Engineer: A tyrosine sits on an exposed strand of this target, a papain-like C1A peptidase domain from Poales, and our 81-residue minibinder meets it with both a helix and a strand.

Target: MVPRKNESMLMVAVAQQPVVVYIDSSSSTFQFYSGDGIYDGPCGVKLDHVVTIVGYGESRGKKYWIAKNSWGKSWGDNGYIYLAKDVRKKSGICGLAIHGYYPII

Starting binder: RLLAQLDLIRQRIKESPAIDEVPLRNEPNQAVMTIKKKNGERIIVRAFVENGRIVFELEFKGKTQRVTKEEAVAIIRRLLQ

Predicted structure:
Amino acid sequence: MVPRKNESMLMVAVAQQPVVVYIDSSSSTFQFYSGDGIYDGPCGVKLDHVVTIVGYGESRGKKYWIAKNSWGKSWGDNGYIYLAKDVRKKSGICGLAIHGYYPII
Amino acid sequence: RLLAQLDLIRQRIKESPAIDEVPLRNEPNQAVMTIKKKNGERIIVRAFVENGRIVFELEFKGKTQRVTKEEAVAIIRRLLQ
């Protein structure tokens, strides 16, 4: 289990392997995300959906997580979403730092 | 493990003003770092395991070469100038 409410420790875990996280996916903006940039809300911390964080990046000073969704390749950017990273809230964007784990394969 | 190794390379080159974006991602049998330059050029560094050892490949303009970590840093720095 990844340490809760700590995006720095989440980054350490993602650097070793993909990490499954719970997020708040309830916003229509999230549900219709078209892959057009870094998603920075609207969303809360009502954890109702699971995505897999496969990586991270930085573009022009803006940090992001690379997450694979399960809604098909037509959603987002070929099935991926770029979620704002190292946000002020310790819960992370959409609560992504609250509950994370990785499977042992 | 693999992505962590690429992130070590990233830390050594991240200050260049030529860089637009640097995604790092885990893939099934490798990790990939893509250095996207502001001029549109891309430098791709892959890390994977071969015979129990972590190895790196660098791709630029369709040419791929096996590199050590130190060679990757040196080549990337030249390409970012």

How do they fit together?

Analyst: Every structure and binding outcome here is computed, and none is measured. That tyrosine is the target's Y56. The binder's first strand pairs with the target's backbone, V22 with E58, L24 with Y56 and N26 with V54, while its first helix lies against the target's A15 and Y56. This design is our reference until a mutant improves on it.

Engineer: Does L3F make it a weaker binder?

Analyst: Yes, far weaker in the prediction. The binder's L3, in the first helix, nestles against the target's A15 and Y56. With phenylalanine, the binder cannot be placed reliably. A rigid ring may be too bulky for that space.

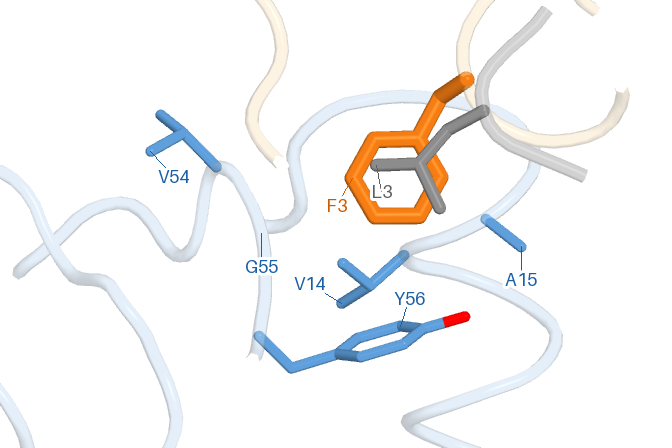
L3F near the target's A15 and Y56, with the old side chain gray, the new one orange and target residues blue. Here and below, any dashes link polar atoms that lie close in one sampled model; the text follows the consensus of the predictions, so the two can differ.

Engineer: Is R10W/L24Y/N26A harmful or helpful to the complex?

Analyst: Very harmful, as modelled. In the reference, the binder's helix residue R10 only grazes the target's M11, L24 pairs with the target's Y56, and N26 hydrogen-bonds to the backbone of the target's V14 and V54. The mutant adds large rings and removes the amide, and no dependable complex emerges. No single substitution can be blamed.

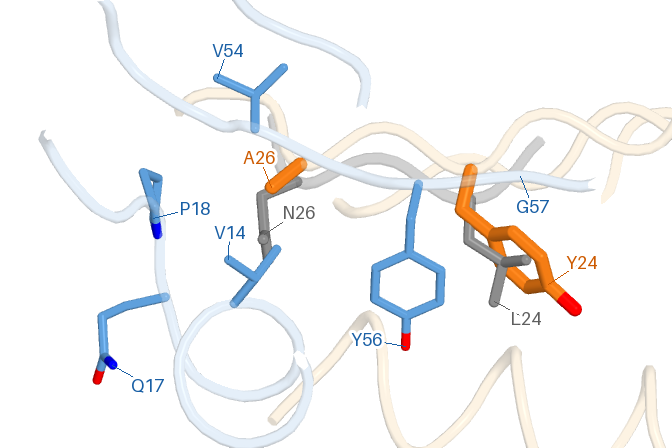
L24Y and N26A, with the target's V14, V54 and Y56.

Engineer: Is the L3T mutant a stronger binder than the reference?

Analyst: No, it is predicted to be much weaker, with no trustworthy binding position. Threonine is shorter, more polar and less suited to a helix than leucine, so it probably covers the target's A15 and Y56 poorly. Both a larger and a smaller side chain lose here, suggesting a close fit.

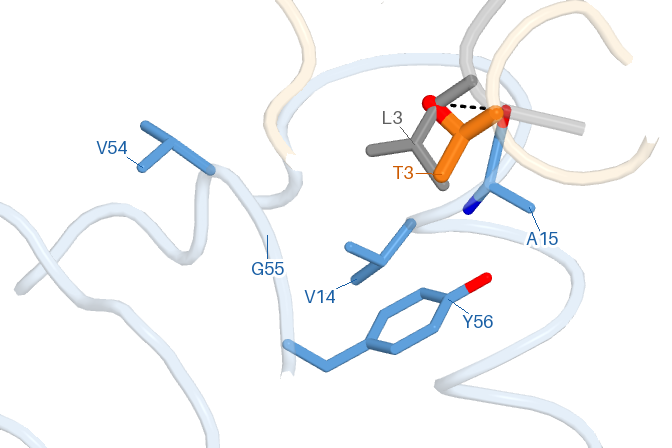
L3T beside the target's A15 and Y56.

Engineer: How does N26I stack up against the reference?

Analyst: Far behind on predicted binding. Isoleucine keeps the backbone pairing with the target's V54 and touches its Q17, P18 and V54, but cannot make asparagine's side-chain hydrogen bonds. The binder's L3 gains contact with the target's V14, while its R25 leaves the target's I66. A side chain that branches so near the backbone may sit awkwardly here.

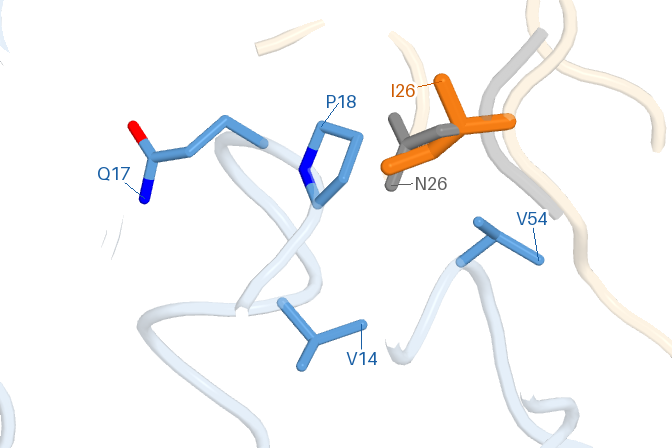
N26I among the target's V14, Q17, P18 and V54.

Engineer: Would E21L disrupt binding?

Analyst: Yes, severely, according to the prediction. The binder's E21, on the pairing strand, rests against the target's S59 and Y64 and hydrogen-bonds to the latter. Leucine offers no polar group, and the mutant finds no convincing placement. The tyrosine seems to want a polar partner.

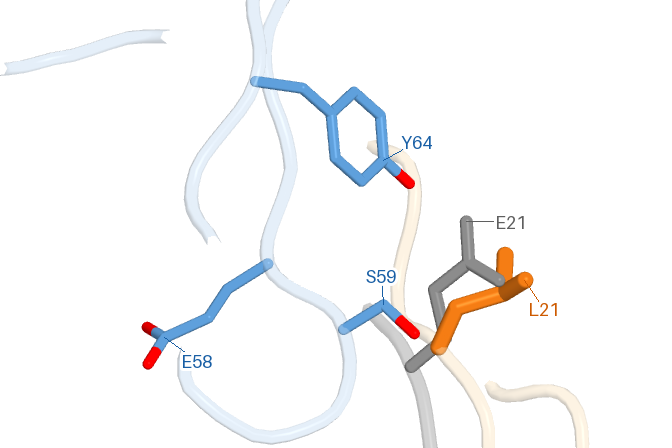
E21L next to the target's S59 and Y64.

Engineer: Is D7N expected to increase affinity?

Analyst: No, a large decrease is expected. The binder's D7 reaches from the helix to touch and hydrogen-bond to the target's Y56. Asparagine is nearly the same size, yet the modelled complex becomes unreliable. A neutral amide may be a poorer acceptor for the tyrosine hydroxyl than a carboxylate.

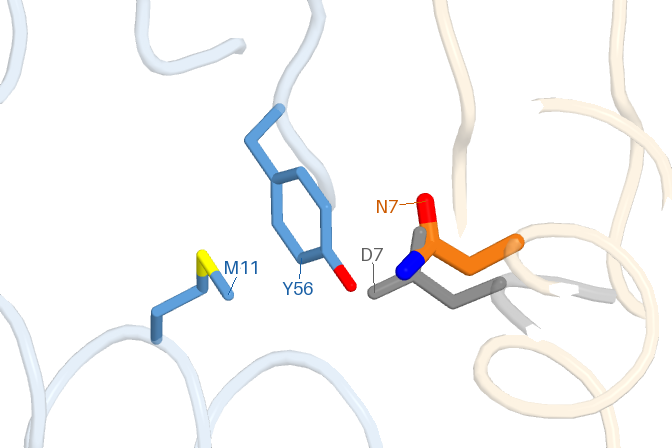
D7N with the target's M11 and Y56.

Engineer: Does P23M weaken binding?

Analyst: No, predicted binding is stronger, and this becomes the reference. The binder's P23 sits mid-strand and only brushes the target's Y56, G57, Y64 and I66. Methionine settles against I66, while the binder's D20 and L24 gain contact with the target's R60 and Y56, respectively. Proline fits strands poorly, so removing it may matter as much as the new side chain.

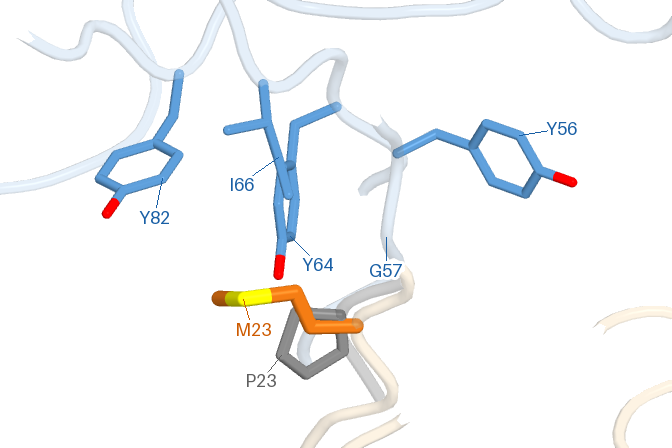
P23M near the target's Y56, Y64 and I66.

Engineer: Is N26M harmful or helpful?

Analyst: Neither. It is modelled as roughly neutral, so we keep asparagine. Methionine retains the backbone pairing with the target's V54 but gives up the side-chain hydrogen bonds and contact with the target's P18. The binder's L3 shifts from the target's Y56 toward V14, and its R1 loses a backbone bond to the target's A15. Those side-chain bonds look dispensable on this reference, so their loss alone may not explain the isoleucine result.

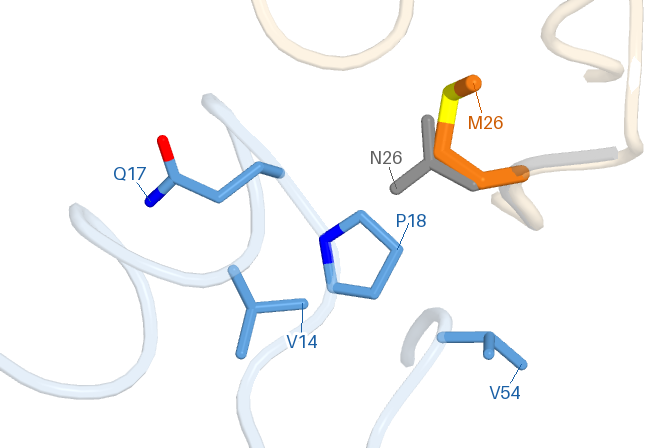
N26M with the target's V14, P18 and V54.

Engineer: Is the N26H mutant a stronger binder than the reference?

Analyst: Yes, stronger by prediction, and it is carried forward. Histidine keeps a hydrogen bond to the backbone of the target's V14 and the pairing with V54, and its ring lies against Q17, P18 and V54, where asparagine touches only P18. A flat, polar ring plausibly suits this mix of exposed backbone and nonpolar surface. The gain comes even though the binder's R1 loses its bond to the target's A15 and its L24 loses side-chain contact with the target's Y56.

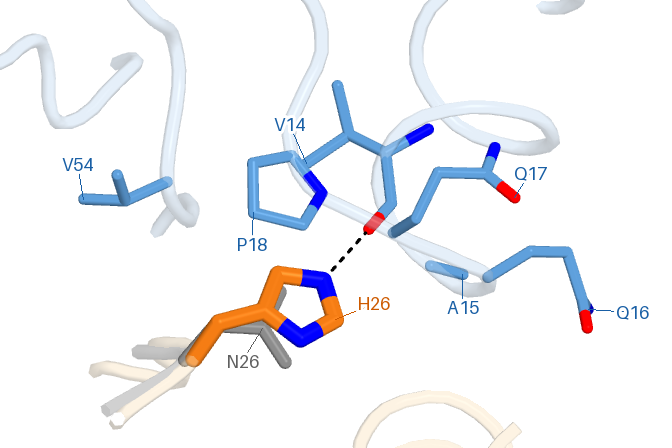
N26H among the target's V14, Q17, P18 and V54.

Engineer: How does R1P/L24V/R25M stack up?

Analyst: Ahead on predicted binding, so all three join the reference. At the binder's N-terminus, proline trades a backbone hydrogen bond with the target's Q16 for close contact with it. The binder's V24 keeps the pairing with the target's Y56 and adds side-chain contact. Its M25 gives up arginine's hydrogen bond to the target's Y80 but lies against both Y80 and V54. Better nonpolar coverage and valine's liking for strands could contribute, but the credit belongs to the set.

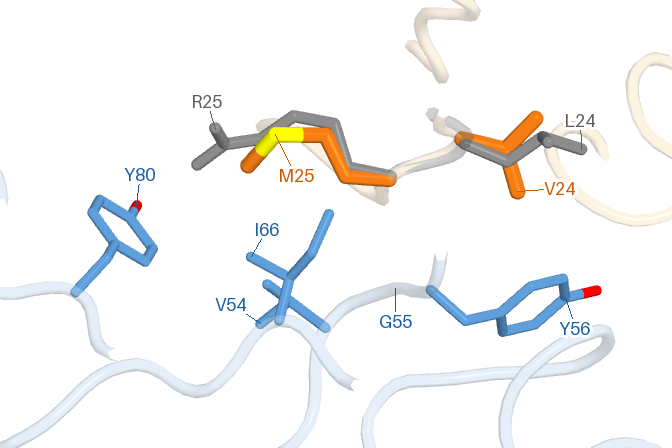
R25M and L24V, with the target's V54, Y56 and Y80.

Engineer: Would D7G disrupt binding?

Analyst: Yes, it is predicted to weaken binding. Glycine loses the hydrogen bond to the target's Y56, hardly reaches the ring and may loosen the helix. A new salt bridge from the binder's R10 to the target's E58 does not make up for it. The drop is milder than with asparagine, though the references differ, and both results point to the carboxylate being useful.

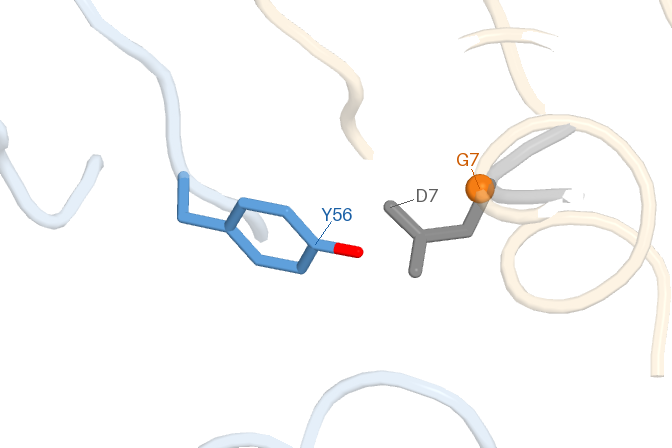
D7G beside the target's Y56.

Engineer: Is A4L/E21D/M23F expected to increase affinity?

Analyst: No real change is expected, and the reference stays. Leucine in the helix loses the backbone bond and close contact that the binder's A4 has with the target's A15. Aspartate preserves glutamate's contacts with the target's S59 and Y64, including the hydrogen bond, and phenylalanine reaches the target's Y64 as well as I66. The binder's D20 and M25 also pick up the target's S59 and I66, respectively. Gains and losses may cancel.

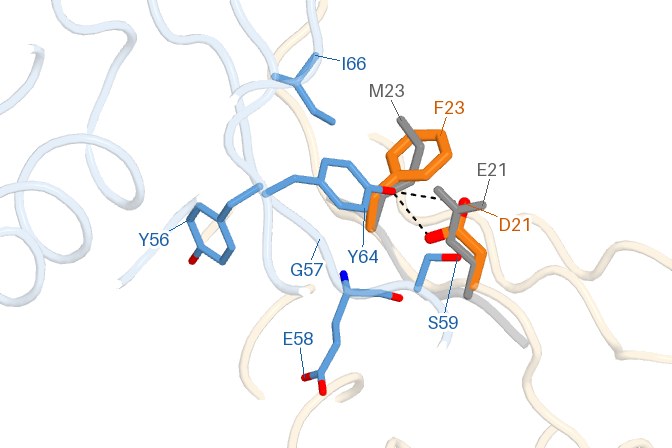
E21D and M23F, with the target's S59, Y64 and I66.

Engineer: Does M23N make this a weaker binder?

Analyst: No, computed binding is about unchanged, and we keep methionine. Asparagine still meets the target's I66 and also touches and hydrogen-bonds to its Y64, while the binder's M25 reaches I66 too. Since a small polar residue does as well as a long nonpolar one, the earlier gain here may owe most to removing proline.

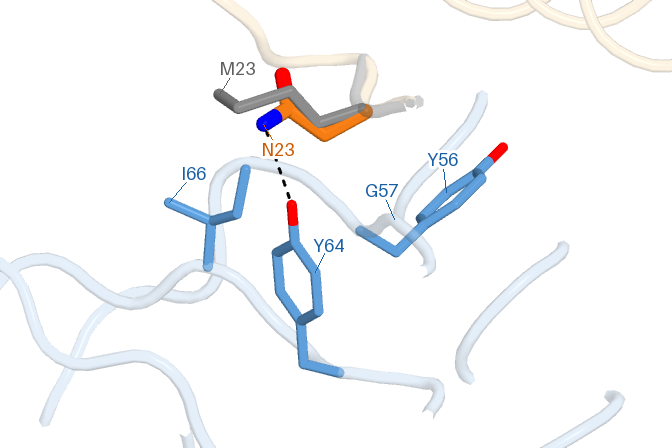
M23N near the target's Y64 and I66.

Engineer: Is L3K harmful or helpful?

Analyst: Very harmful in the prediction. Lysine keeps leucine's contacts with the target's A15 and Y56 and even hydrogen-bonds to Y56. However, the binder's A4 loses close contact with A15, and its V24 with Y56. A charged group may be costly in this nonpolar spot, and may disturb the fit nearby.

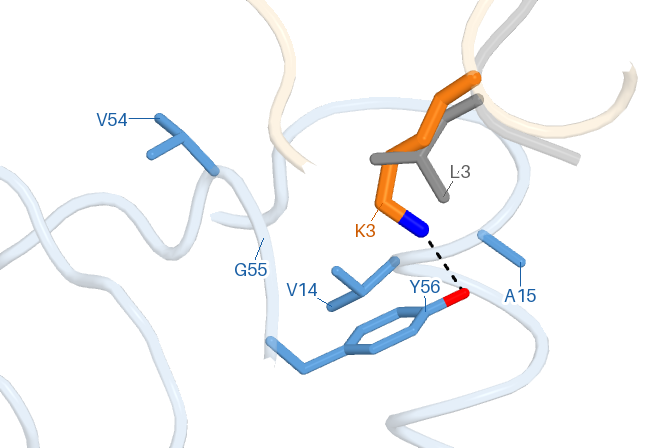
L3K beside the target's A15 and Y56.

Engineer: Is the V24Y mutant a stronger binder than the reference?

Analyst: No, it is modelled as weaker. Like valine, the new tyrosine pairs with the backbone of the target's Y56 and touches its side chain, but the binder's D7 loses its close fit against that ring. The larger residue may crowd the place where helix and strand converge.

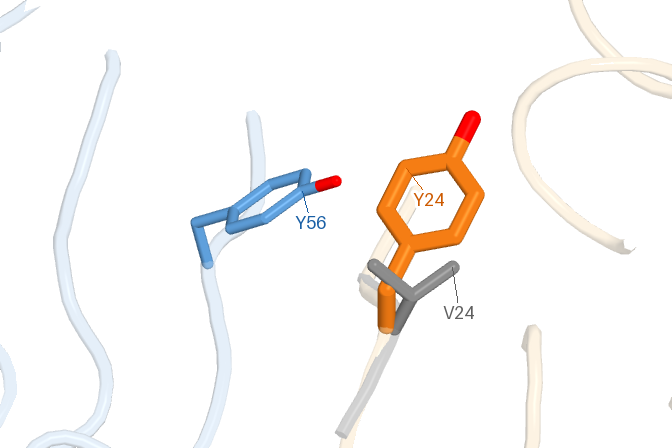
V24Y with the target's Y56.

Engineer: How does L3V/R10Y/H26Y stack up?

Analyst: Behind on predicted binding, so it is not kept. Valine holds the target's A15 but loses leucine's contact with Y56. The binder's Y10 touches the target's Y56 and hydrogen-bonds to E58, where arginine makes only glancing contact. Its Y26 keeps histidine's contacts and extends the hydrogen bonding along the target's backbone from V14 to Q17. The binder's M25 moves from the target's Y80 to I66. Shortening L3 is a plausible cost, but it is not isolated, and the added contacts do not explain the decline.

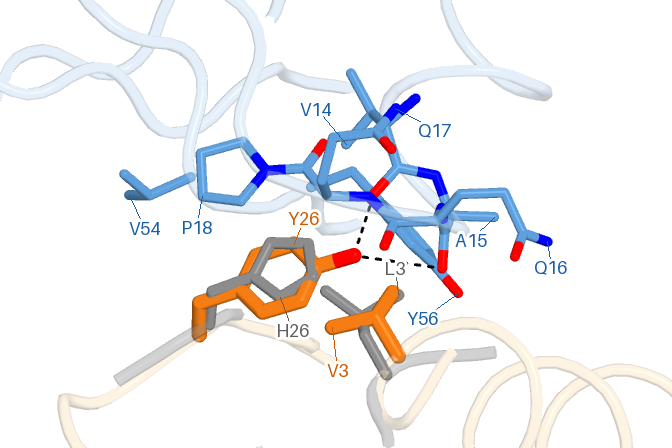
H26Y and L3V, with the target's V14, A15, Q17, P18 and Y56.

Engineer: Which design is best overall?

Analyst: The one carrying R1P/P23M/L24V/R25M/N26H. It is predicted to bind far better than the start, with a confidently modelled interface.

Final binder: PLLAQLDLIRQRIKESPAIDEVMVMHEPNQAVMTIKKKNGERIIVRAFVENGRIVFELEFKGKTQRVTKEEAVAIIRRLLQ

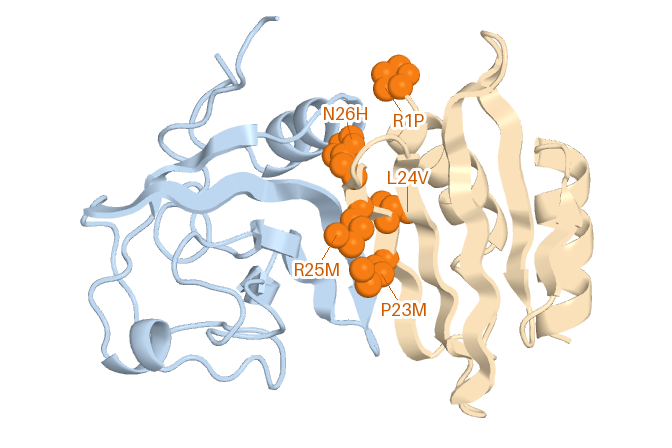
The whole final complex, with the target pale blue, the binder pale orange and side chains that differ from the start as orange spheres.

Engineer: What does this target want from a binder?

Analyst: The predictions favor a strand that pairs with the target's V54, Y56, E58 and R60, and a helix that closes over its A15 and Y56. Around that tyrosine, they favor leucine at binder position 3, aspartate at 7 and a compact nonpolar residue at 24. Along the strand, the best design uses D20 for a salt bridge to the target's R60, an acid at 21 for the target's Y64, and histidine at 26 to hydrogen-bond to the target's V14 while covering Q17 and P18. Position 23 accepts methionine or asparagine. The binder's P1, V24 and M25 are supported only as a group.

The predictions disfavor phenylalanine, threonine or lysine at binder position 3, removing the acid at 7 or 21, proline at 23, tyrosine at 24 and isoleucine at 26. An extra hydrogen bond is no guarantee of better predicted binding, especially when the fit around the target's Y56 suffers.